# Design review: an antibody Fv against a Eurybiavirus KTSC domain-containing protein

The target was the KTSC domain-containing protein from Eurybiavirus.

Target sequence: MAAKKHTFDIGTLSSAIDKISMQGSKVFINFSGNEKTYEYSWKPANRDFLSALEGFVKNPESFSLGRFYNDSLRNGDLIQVSV

Starting Fv, numbered sequentially along each chain: VH: QVQLVQSGAEVKKPGASVKVSCKASGYTSTSDKISWVRQAPGQGLEWMGVISNSGLTNYAQKLQGRVTMTTDTSTSTAYMELRSLRSDDTAVYYCARRLENNKYVWGQGTTVTVSS VL: DIQMTQSPSSLSASVGDRVTITCRASEDVNIFLSWYQQKPGKAPKLLIYAADKLQTGVPSRFSGSGSGTDFTLTISSLQPEDFATYYCQQFLDPPTFGQGTKLEIK

Here is the predicted structure of the unmutated complex.
């Protein structure tokens, strides 16, 4: 049975990111102004990462999703799988 | 094919409110966002905020509490209301929308003058 | 908010010149930077998105480069219609513009 896909419709909550989807060990991101879907690996057991993303959706004024993404790449919480 | 037509110039006194309209014609996408940007005379561009077709908004922190952005899907019109006007709110106000494949369309601008 | 600083604030150049305008972000904005052109009395026009992607319909003499904090807009052979003010804009969150670079044609 394939893992369920969870989609976060970011809409206007981020100026850099239009959509994030998560399925199993993968994260898919669509960036503002770009039709391409980018694919990343993440560890599903990473509670801090998941909690931060869920917290953003509930209270987007608490932090920047674009900065969170940038930091996650830098610290290895997200690893780009496709170019 | 898509055009954004804004309401006409306005002259206001300090403390008043202004509501600028931005009407889209032509093709309309359900995922479109409409951004508002202003430009004071002789100054650079300032992002004010954005609204989605579903009514979700995100405002510049400087303008929180003074700005309201809305849409009317039946008329394909977006609105930006700025309250408690001050003389430094004098500017040209633009709406802009991203379309397909890197196309961006801007309204013609609405001059708002705030003077006593 | 992320501060965007452009250099120079203004310049004069001749038709055919190669022109370079720079933009520096106060913090790492990755590639989330756009360049706009604005002519007097007109709305801004998007030239470059995501640091180096040329907008459809923009002449190929325009190019962008950079990532992180340092970005460059280049016009390889200046034309009379390139007289304008140029703005960078970061859109990591929240969007902010540089102060502008006014380009005058000699």
């Amino acid at each position: 049975m394939a893992a369920k896909k969870h989609t976060f419709d970011i809409g206007t909550l981020s100026s850099a990111i239009d959509k994030i989807s998560m399925q199993g060990s993968k994260v898919f991101i669509n960036f503002s102004g770009n039709e391409k879907t980018y694919e990343y690996s993440w560890k599903p057991a990473n509670r801090d990462f998941l909690s931060a993303l869920e917290g953003f959706v509930k209270n987007p004024e608490s932090f920047s999703l674009g900065r969170f993404y940038n930091d996650s790449l830098r610290n290895g919480d997200l690893i780009q799988v496709s170019v | 094919q898509v055009q954004l037509v804004q309401s006409g110039a306005e002259v206001k006194k300090p403390g008043a409110s202004v509501k600028v309209s931005c009407k889209a014609s032509g093709y309309t996408s359900t995922s479109d966002k409409i951004s508002w940007v202003r430009q004071a005379p002789g100054q650079g561009l300032e992002w004010m905020g954005v609204i989605s077709n579903s009514g979700l908004t995100n405002y510049a922190q400087k303008l929180q509490g003074r700005v309201t952005m809305t849409t009317d899907t039946s008329t394909s019109t977006a609105y930006m209301e700025l309250r408690s006007l001050r003389s430094d709110d004098t500017a040209v106000y633009y709406c802009a929308r991203r379309l397909e494949n890197n196309k961006y369309v801007w309204g013609q601008g609405t001059t708002v003058t705030v003077s006593s | 908010d992320i501060q965007m600083t452009q250099s120079p604030s203004s310049l004069s150049a001749s038709v055919g010149d190669r022109v370079t305008i720079t933009c520096r972000a106060s913090e790492d904005v990755n590639i989330f930077l756009s360049w706009y052109q604005q002519k007097p009395g007109k709305a801004p026009k998007l030239l470059i998105y995501a640091a180096d992607k040329l907008q459809t319909g923009v002449p190929s003499r325009f190019s962008g480069s950079g990532s992180g904090t340092d970005f460059t807009l280049t016009i390889s052979s200046l034309q009379p219609e390139d007289f304008a003010t140029y703005y960078c804009q970061q859109f990591l969150d929240p969007p902010t513009f540089g102060q502008g670079t006014k380009l005058e044609i000699k």

Every structure and binding outcome described here was predicted by computation, not measured.

## Heavy CDR2 and light CDR3

The first candidate changed heavy Leu56 to Ser. The leucine had hydrogen bonded to target Thr12 through its backbone. The replacement was predicted to stabilize binding, and this candidate became the current lead. Serine also bonded to Thr12, while heavy Trp47 and Asn58 gained contact with target Phe63. A polar side chain may have suited the threonine's surroundings better than leucine did.

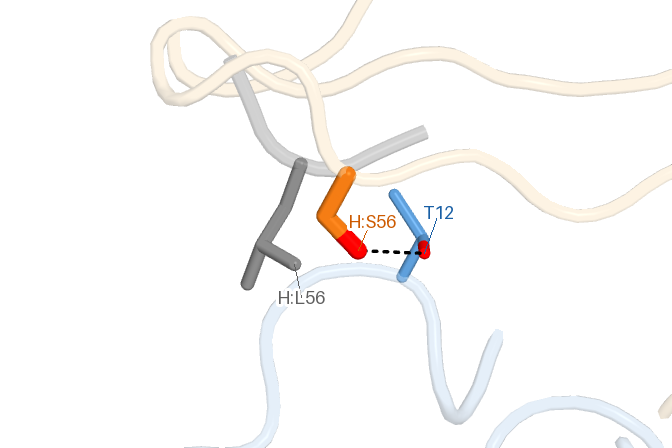
Heavy Leu56 to Ser beside target Thr12, with the old side chain gray, the new one orange and target residues blue. Only one of the repeated predictions is pictured each time, with dashes for its possible hydrogen bonds; only those that persist from model to model count as bonds in the text.

Light Pro94 to Gly removed a ring that had rested against target Phe63. Predicted binding improved, and the replacement was kept. Glycine only grazed target Ser15, and the Phe63 contacts disappeared, but the backbones of light Phe91 and Leu92 gained hydrogen bonds to Ser15. Added flexibility probably let the loop settle against the target.

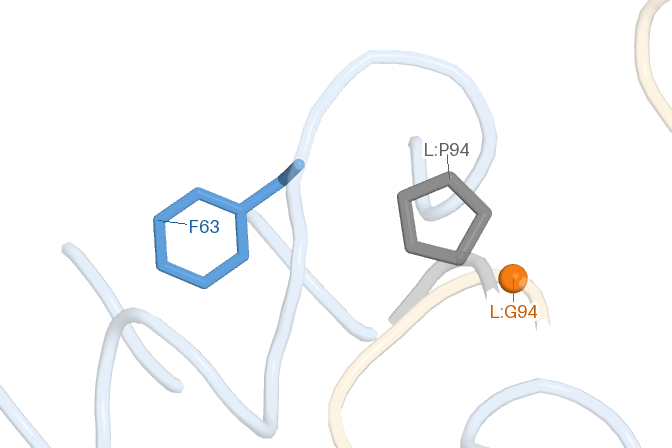
Light Pro94 to Gly, shown with target Phe63.

## Heavy CDR3 and the surrounding loops

Heavy Asn101 to Ser shortened a residue that had just brushed target Glu35. This candidate was expected to bind about as avidly as the current lead and was not adopted. Serine made the same marginal contact, suggesting that neither side chain contributed much.

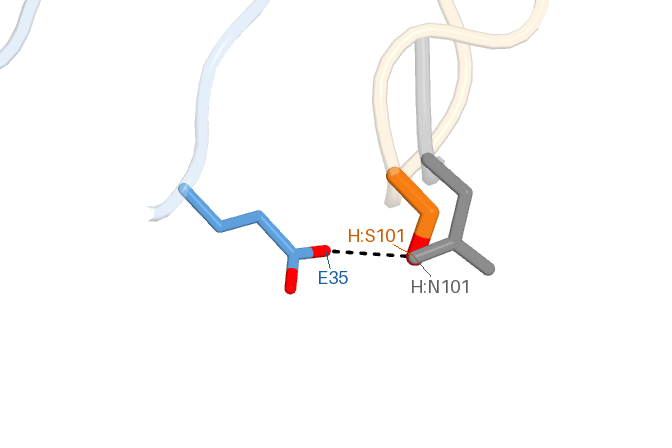
Heavy Asn101 to Ser near target Glu35.

The next candidate combined heavy Ser52 to Asp, heavy Arg98 to Asn and light Phe32 to Tyr. Ser52 had skimmed target Thr12, Arg98 had formed a salt bridge with target Asp18 and contacted Ser32 and Gly33, and Phe32 had lain against target Ala16, Phe31 and Tyr69. Engagement was predicted to be severely impaired, so the lead stood. No reliable binding pose emerged. Losing the salt bridge or pushing a hydroxyl into a hydrophobic patch could each have contributed.

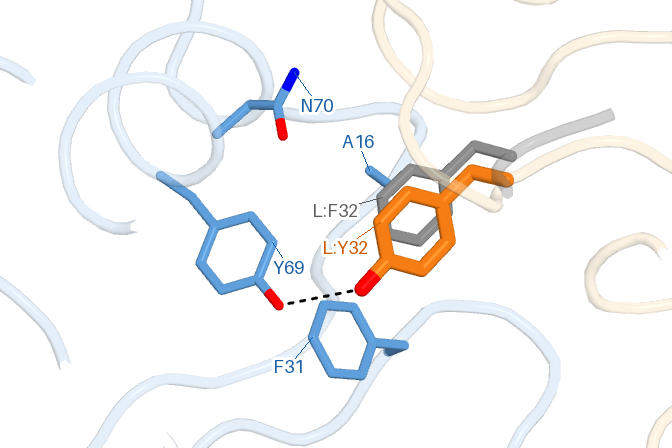
Light Phe32 to Tyr among target Ala16, Phe31, Tyr69 and Asn70.

Heavy Thr57 to Ala, heavy Arg98 to Lys and light Leu92 to Val came together. Thr57 had lightly touched target Thr12, Arg98 had paired with target Asp18, and Leu92 had covered target Gly66 and Arg67. The modelled complex seemed far more loosely bound, and the candidate was dropped. Its placement was too uncertain for contacts to be read. Lysine kept the charge and valine the hydrophobicity, so shape may have mattered, though no single replacement could be blamed.

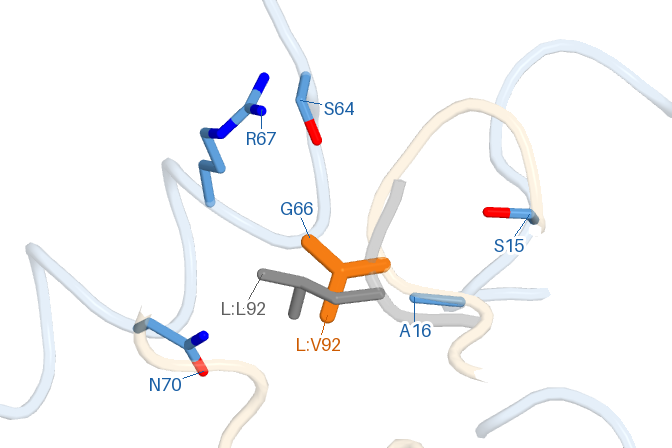
Light Leu92 to Val with target Ser15, Ala16, Ser64, Gly66, Arg67 and Asn70.

Another candidate carried heavy Asn102 to Leu, light Phe91 to Gln and light Leu92 to Asn. Asn102 had sat against target Gly33, Phe91 against target Ser15 with a backbone bond to Ala16, and Leu92 against target Gly66 and Arg67. The computed verdict was strongly destabilizing for binding, leaving the lead unchanged. The Fv could not be placed with confidence. Making two adjacent hydrophobic light-chain residues polar was one plausible cause.

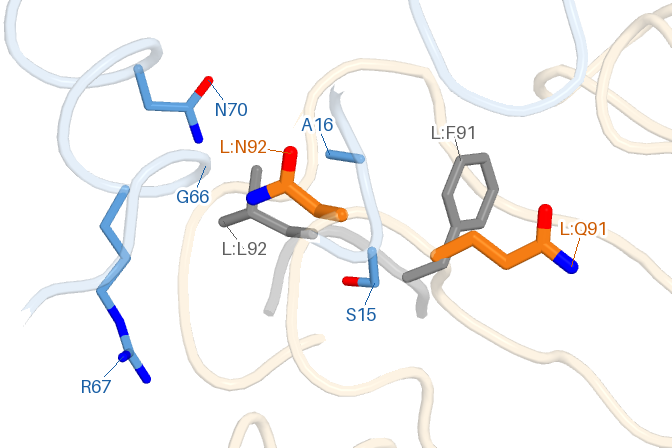
Light Leu92 to Asn and Phe91 to Gln, laid onto the earlier design's pose, with target Ser15, Ala16, Gly66, Arg67 and Asn70.

## The CDR1 loops and other contact sites

Light Asn30 to Phe, Phe32 to Leu and Pro95 to Tyr were tried jointly. Asn30 had hydrogen bonded to target Asn70, Phe32 had met target Ala16, Phe31 and Tyr69, and Pro95 had touched target Ser15. Predicted binding deteriorated sharply, and none was kept. With no dependable pose, a lost hydrogen bond, lost aromatic contact and crowding near Ser15 all remained possible explanations.

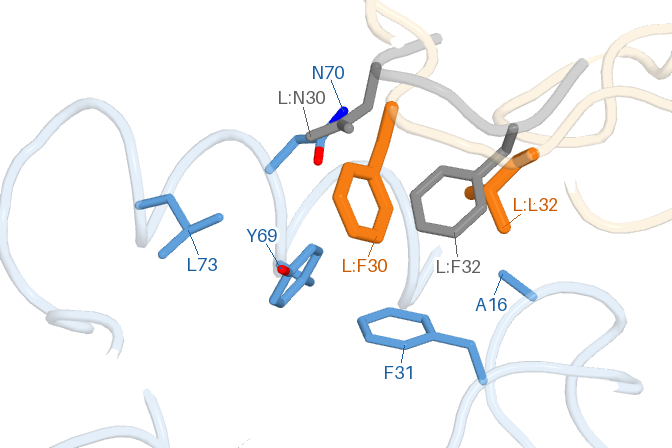
Light Phe32 to Leu and Asn30 to Phe with target Ala16, Phe31, Tyr69, Asn70 and Leu73.

Heavy Lys33 to Arg altered a residue that had bonded to the backbone of target Gly11 and formed a salt bridge with Asp18. The candidate was expected to bind about as avidly as the current lead, which stayed in place. Arginine preserved both interactions, suggesting that either long, positive side chain could serve.

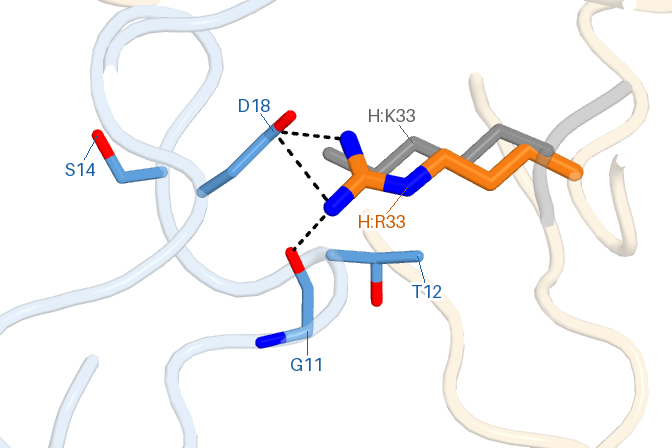
Heavy Lys33 to Arg with target Gly11, Thr12, Ser14 and Asp18.

Heavy Ser52 to Leu, heavy Asn102 to Met and light Asp28 to Gly followed. Ser52 had grazed target Thr12, Asn102 had met target Gly33, and Asp28 had made a backbone bond to target Asn70 and a salt bridge with Arg74. Engagement was predicted to be greatly impaired, and the set was discarded. No trustworthy pose was found. Glycine could not supply that salt bridge, but the bulkier heavy-chain residues may also have interfered.

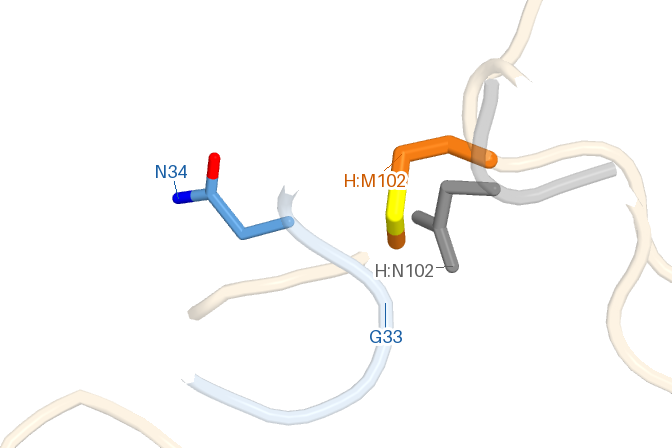
Heavy Asn102 to Met, laid onto the earlier design's pose, beside target Gly33 and Asn34.

## Around the two CDR3 loops

The next candidate joined heavy Asn101 to Ser, light Ile31 to Asn and light Phe91 to Trp. Asn101 had brushed target Glu35, Ile31 had made no steady contact, and Phe91 had leaned on target Ser15 while its backbone bonded to Ser15 and Ala16. The modelled complex seemed more tightly bound, and all three replacements entered the lead. Tryptophan retained the backbone bonds and lay against target Ala16 and Ser32, while light Tyr49 gained contact with target Asn34. The larger ring may have filled the space better, although this candidate alone could not assign credit.

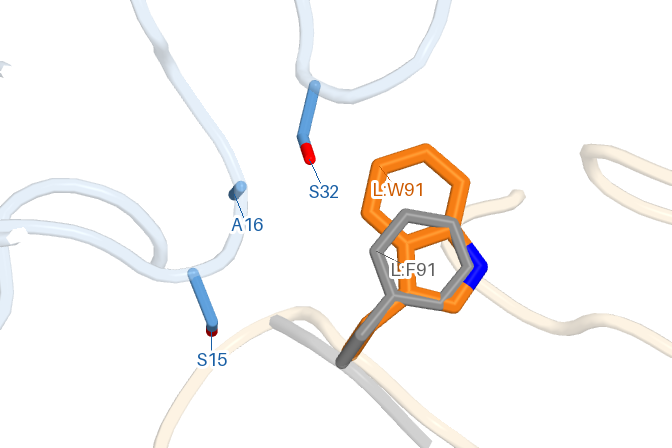
Light Phe91 to Trp with target Ser15, Ala16 and Ser32.

Light Leu92 to Thr changed the side chain lying over target Gly66 and Arg67. It was predicted to destabilize binding, so leucine stayed. Threonine kept those neighbors and the backbone bond to target Ser15, so the local contacts did not explain the loss. Leucine's longer, nonpolar side chain perhaps covered this helix surface better.

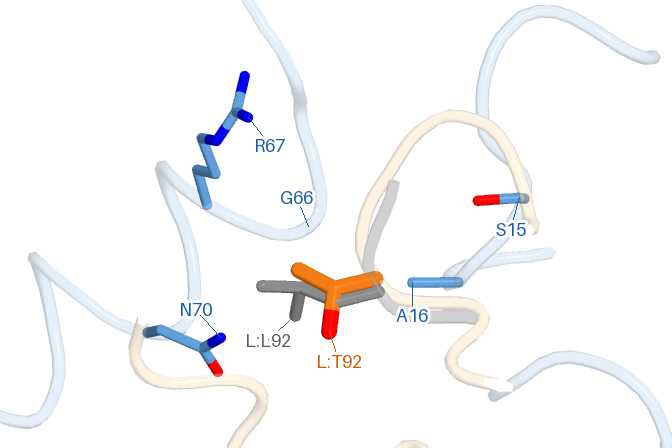
Light Leu92 to Thr with target Ser15, Ala16, Gly66, Arg67 and Asn70.

Heavy Ile34 to Leu was paired with heavy Tyr104 to His. Ile34 had lacked steady target contact, and Tyr104 had only skimmed target Gly33. Predicted binding improved, and this candidate became the current lead. Neither new residue touched the target consistently, so the contacts left the gain unexplained.

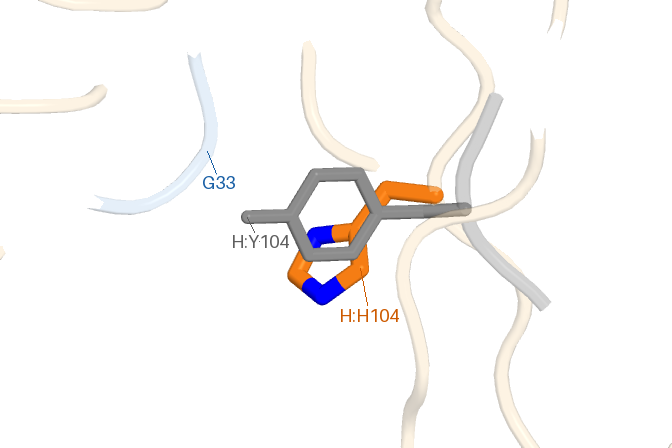
Heavy Tyr104 to His near target Gly33.

Light Trp91 to Phe restored the starting residue where tryptophan had contacted target Ala16 and Ser32. This candidate was expected to bind less avidly than the current lead, so tryptophan was retained. Phenylalanine kept the backbone bonds but rested on target Ser15 instead. This isolated comparison supported a contribution from tryptophan itself, probably through its broader ring.

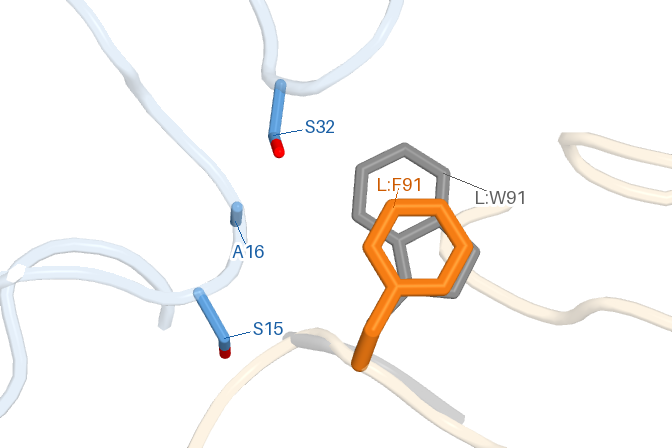
Light Trp91 to Phe with target Ser15, Ala16 and Ser32.

## Heavy CDR2, light CDR3 and the light framework

Heavy Ser56 to Lys replaced a serine that by then only grazed target Thr12. Engagement was predicted to be preserved, and the lead was unchanged. Lysine touched Thr12 just as lightly, while heavy Lys33 gained contact with it and heavy Thr57 lost a backbone bond to it. The position appeared to tolerate polar residues of different lengths.

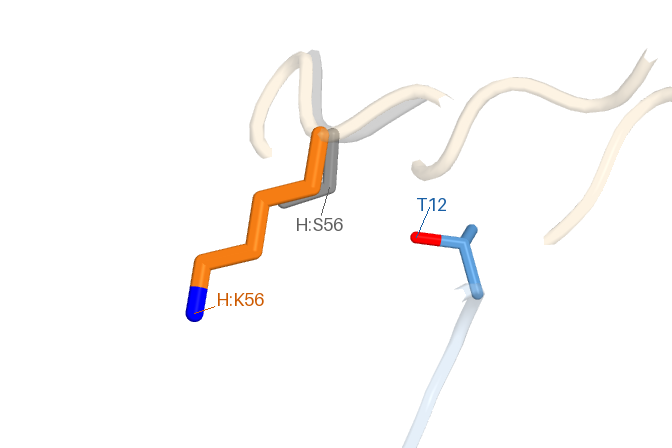
Heavy Ser56 to Lys beside target Thr12.

Light Tyr49 to Phe, Asp93 to Phe and Gly94 to Phe were made together. Tyr49 had bonded to the backbone of target Ser32 and lain along Ser32 to Asn34. Asp93 had bonded to target Ser15 and Ser64 and formed a salt bridge with Arg67, while Gly94 had brushed Ser15. The modelled complex seemed far more loosely bound, and the candidate was set aside. Those polar interactions vanished, as did the backbone bond from light Trp91 to target Ala16. Light Phe49 still touched target Gly33, and light Phe93 met target Ser64 and Arg67, but nonpolar contact apparently could not compensate.

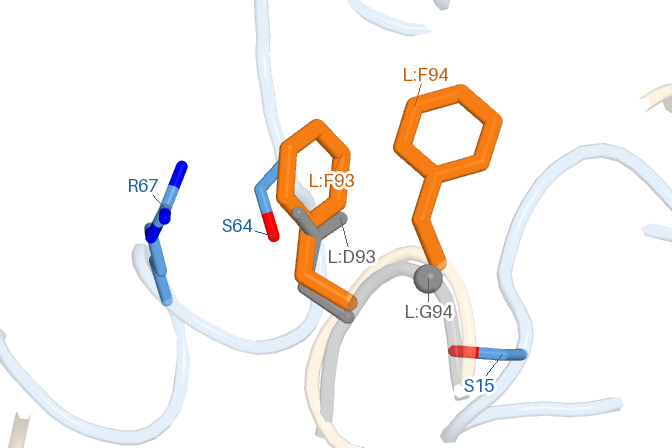
Light Asp93 to Phe and Gly94 to Phe with target Ser15, Ser64 and Arg67.

## The whole interface

The best design carried heavy Ile34 to Leu, Leu56 to Ser, Asn101 to Ser and Tyr104 to His, with light Ile31 to Asn, Phe91 to Trp and Pro94 to Gly. It was predicted to bind far better than the starting Fv, with a confidently modelled interface.

Final sequence: VH: QVQLVQSGAEVKKPGASVKVSCKASGYTSTSDKLSWVRQAPGQGLEWMGVISNSGSTNYAQKLQGRVTMTTDTSTSTAYMELRSLRSDDTAVYYCARRLESNKHVWGQGTTVTVSS VL: DIQMTQSPSSLSASVGDRVTITCRASEDVNNFLSWYQQKPGKAPKLLIYAADKLQTGVPSRFSGSGSGTDFTLTISSLQPEDFATYYCQQWLDGPTFGQGTKLEIK

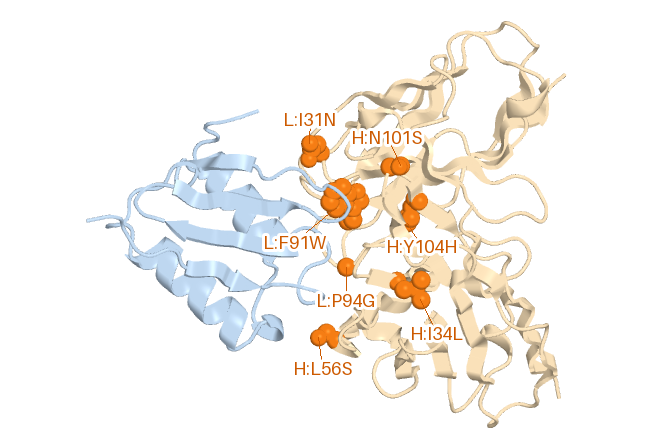
The final complex, with the target pale blue, the binder pale orange and side chains that differ from the start as orange spheres.

The predictions favored a light CDR3 whose backbone bonded to target Ser15 and Ala16, with tryptophan at 91, leucine at 92 and glycine at 94. Heavy position 33 accepted either lysine or arginine opposite target Asp18, and heavy 56 suited a polar residue.

Other preferences rested on modelled contacts and combined replacements, so they were less certain. Acidic light Glu27, Asp28 and Asp93 faced target Arg67 and Arg74, light Asn30 bonded to target Asn70, and aromatic light Phe32 covered target Ala16, Phe31 and Tyr69. Light Tyr49 and heavy Arg98 hydrogen bonded to the target backbone at Ser32 and Gly33, while heavy Val50, Thr57 and Asn58 held target Thr12.

The predictions argued against a smaller ring at light 91, threonine at light 92, and combinations that replaced heavy Arg98 or light Phe32 or stripped away the light chain's salt bridges and hydrogen bonds.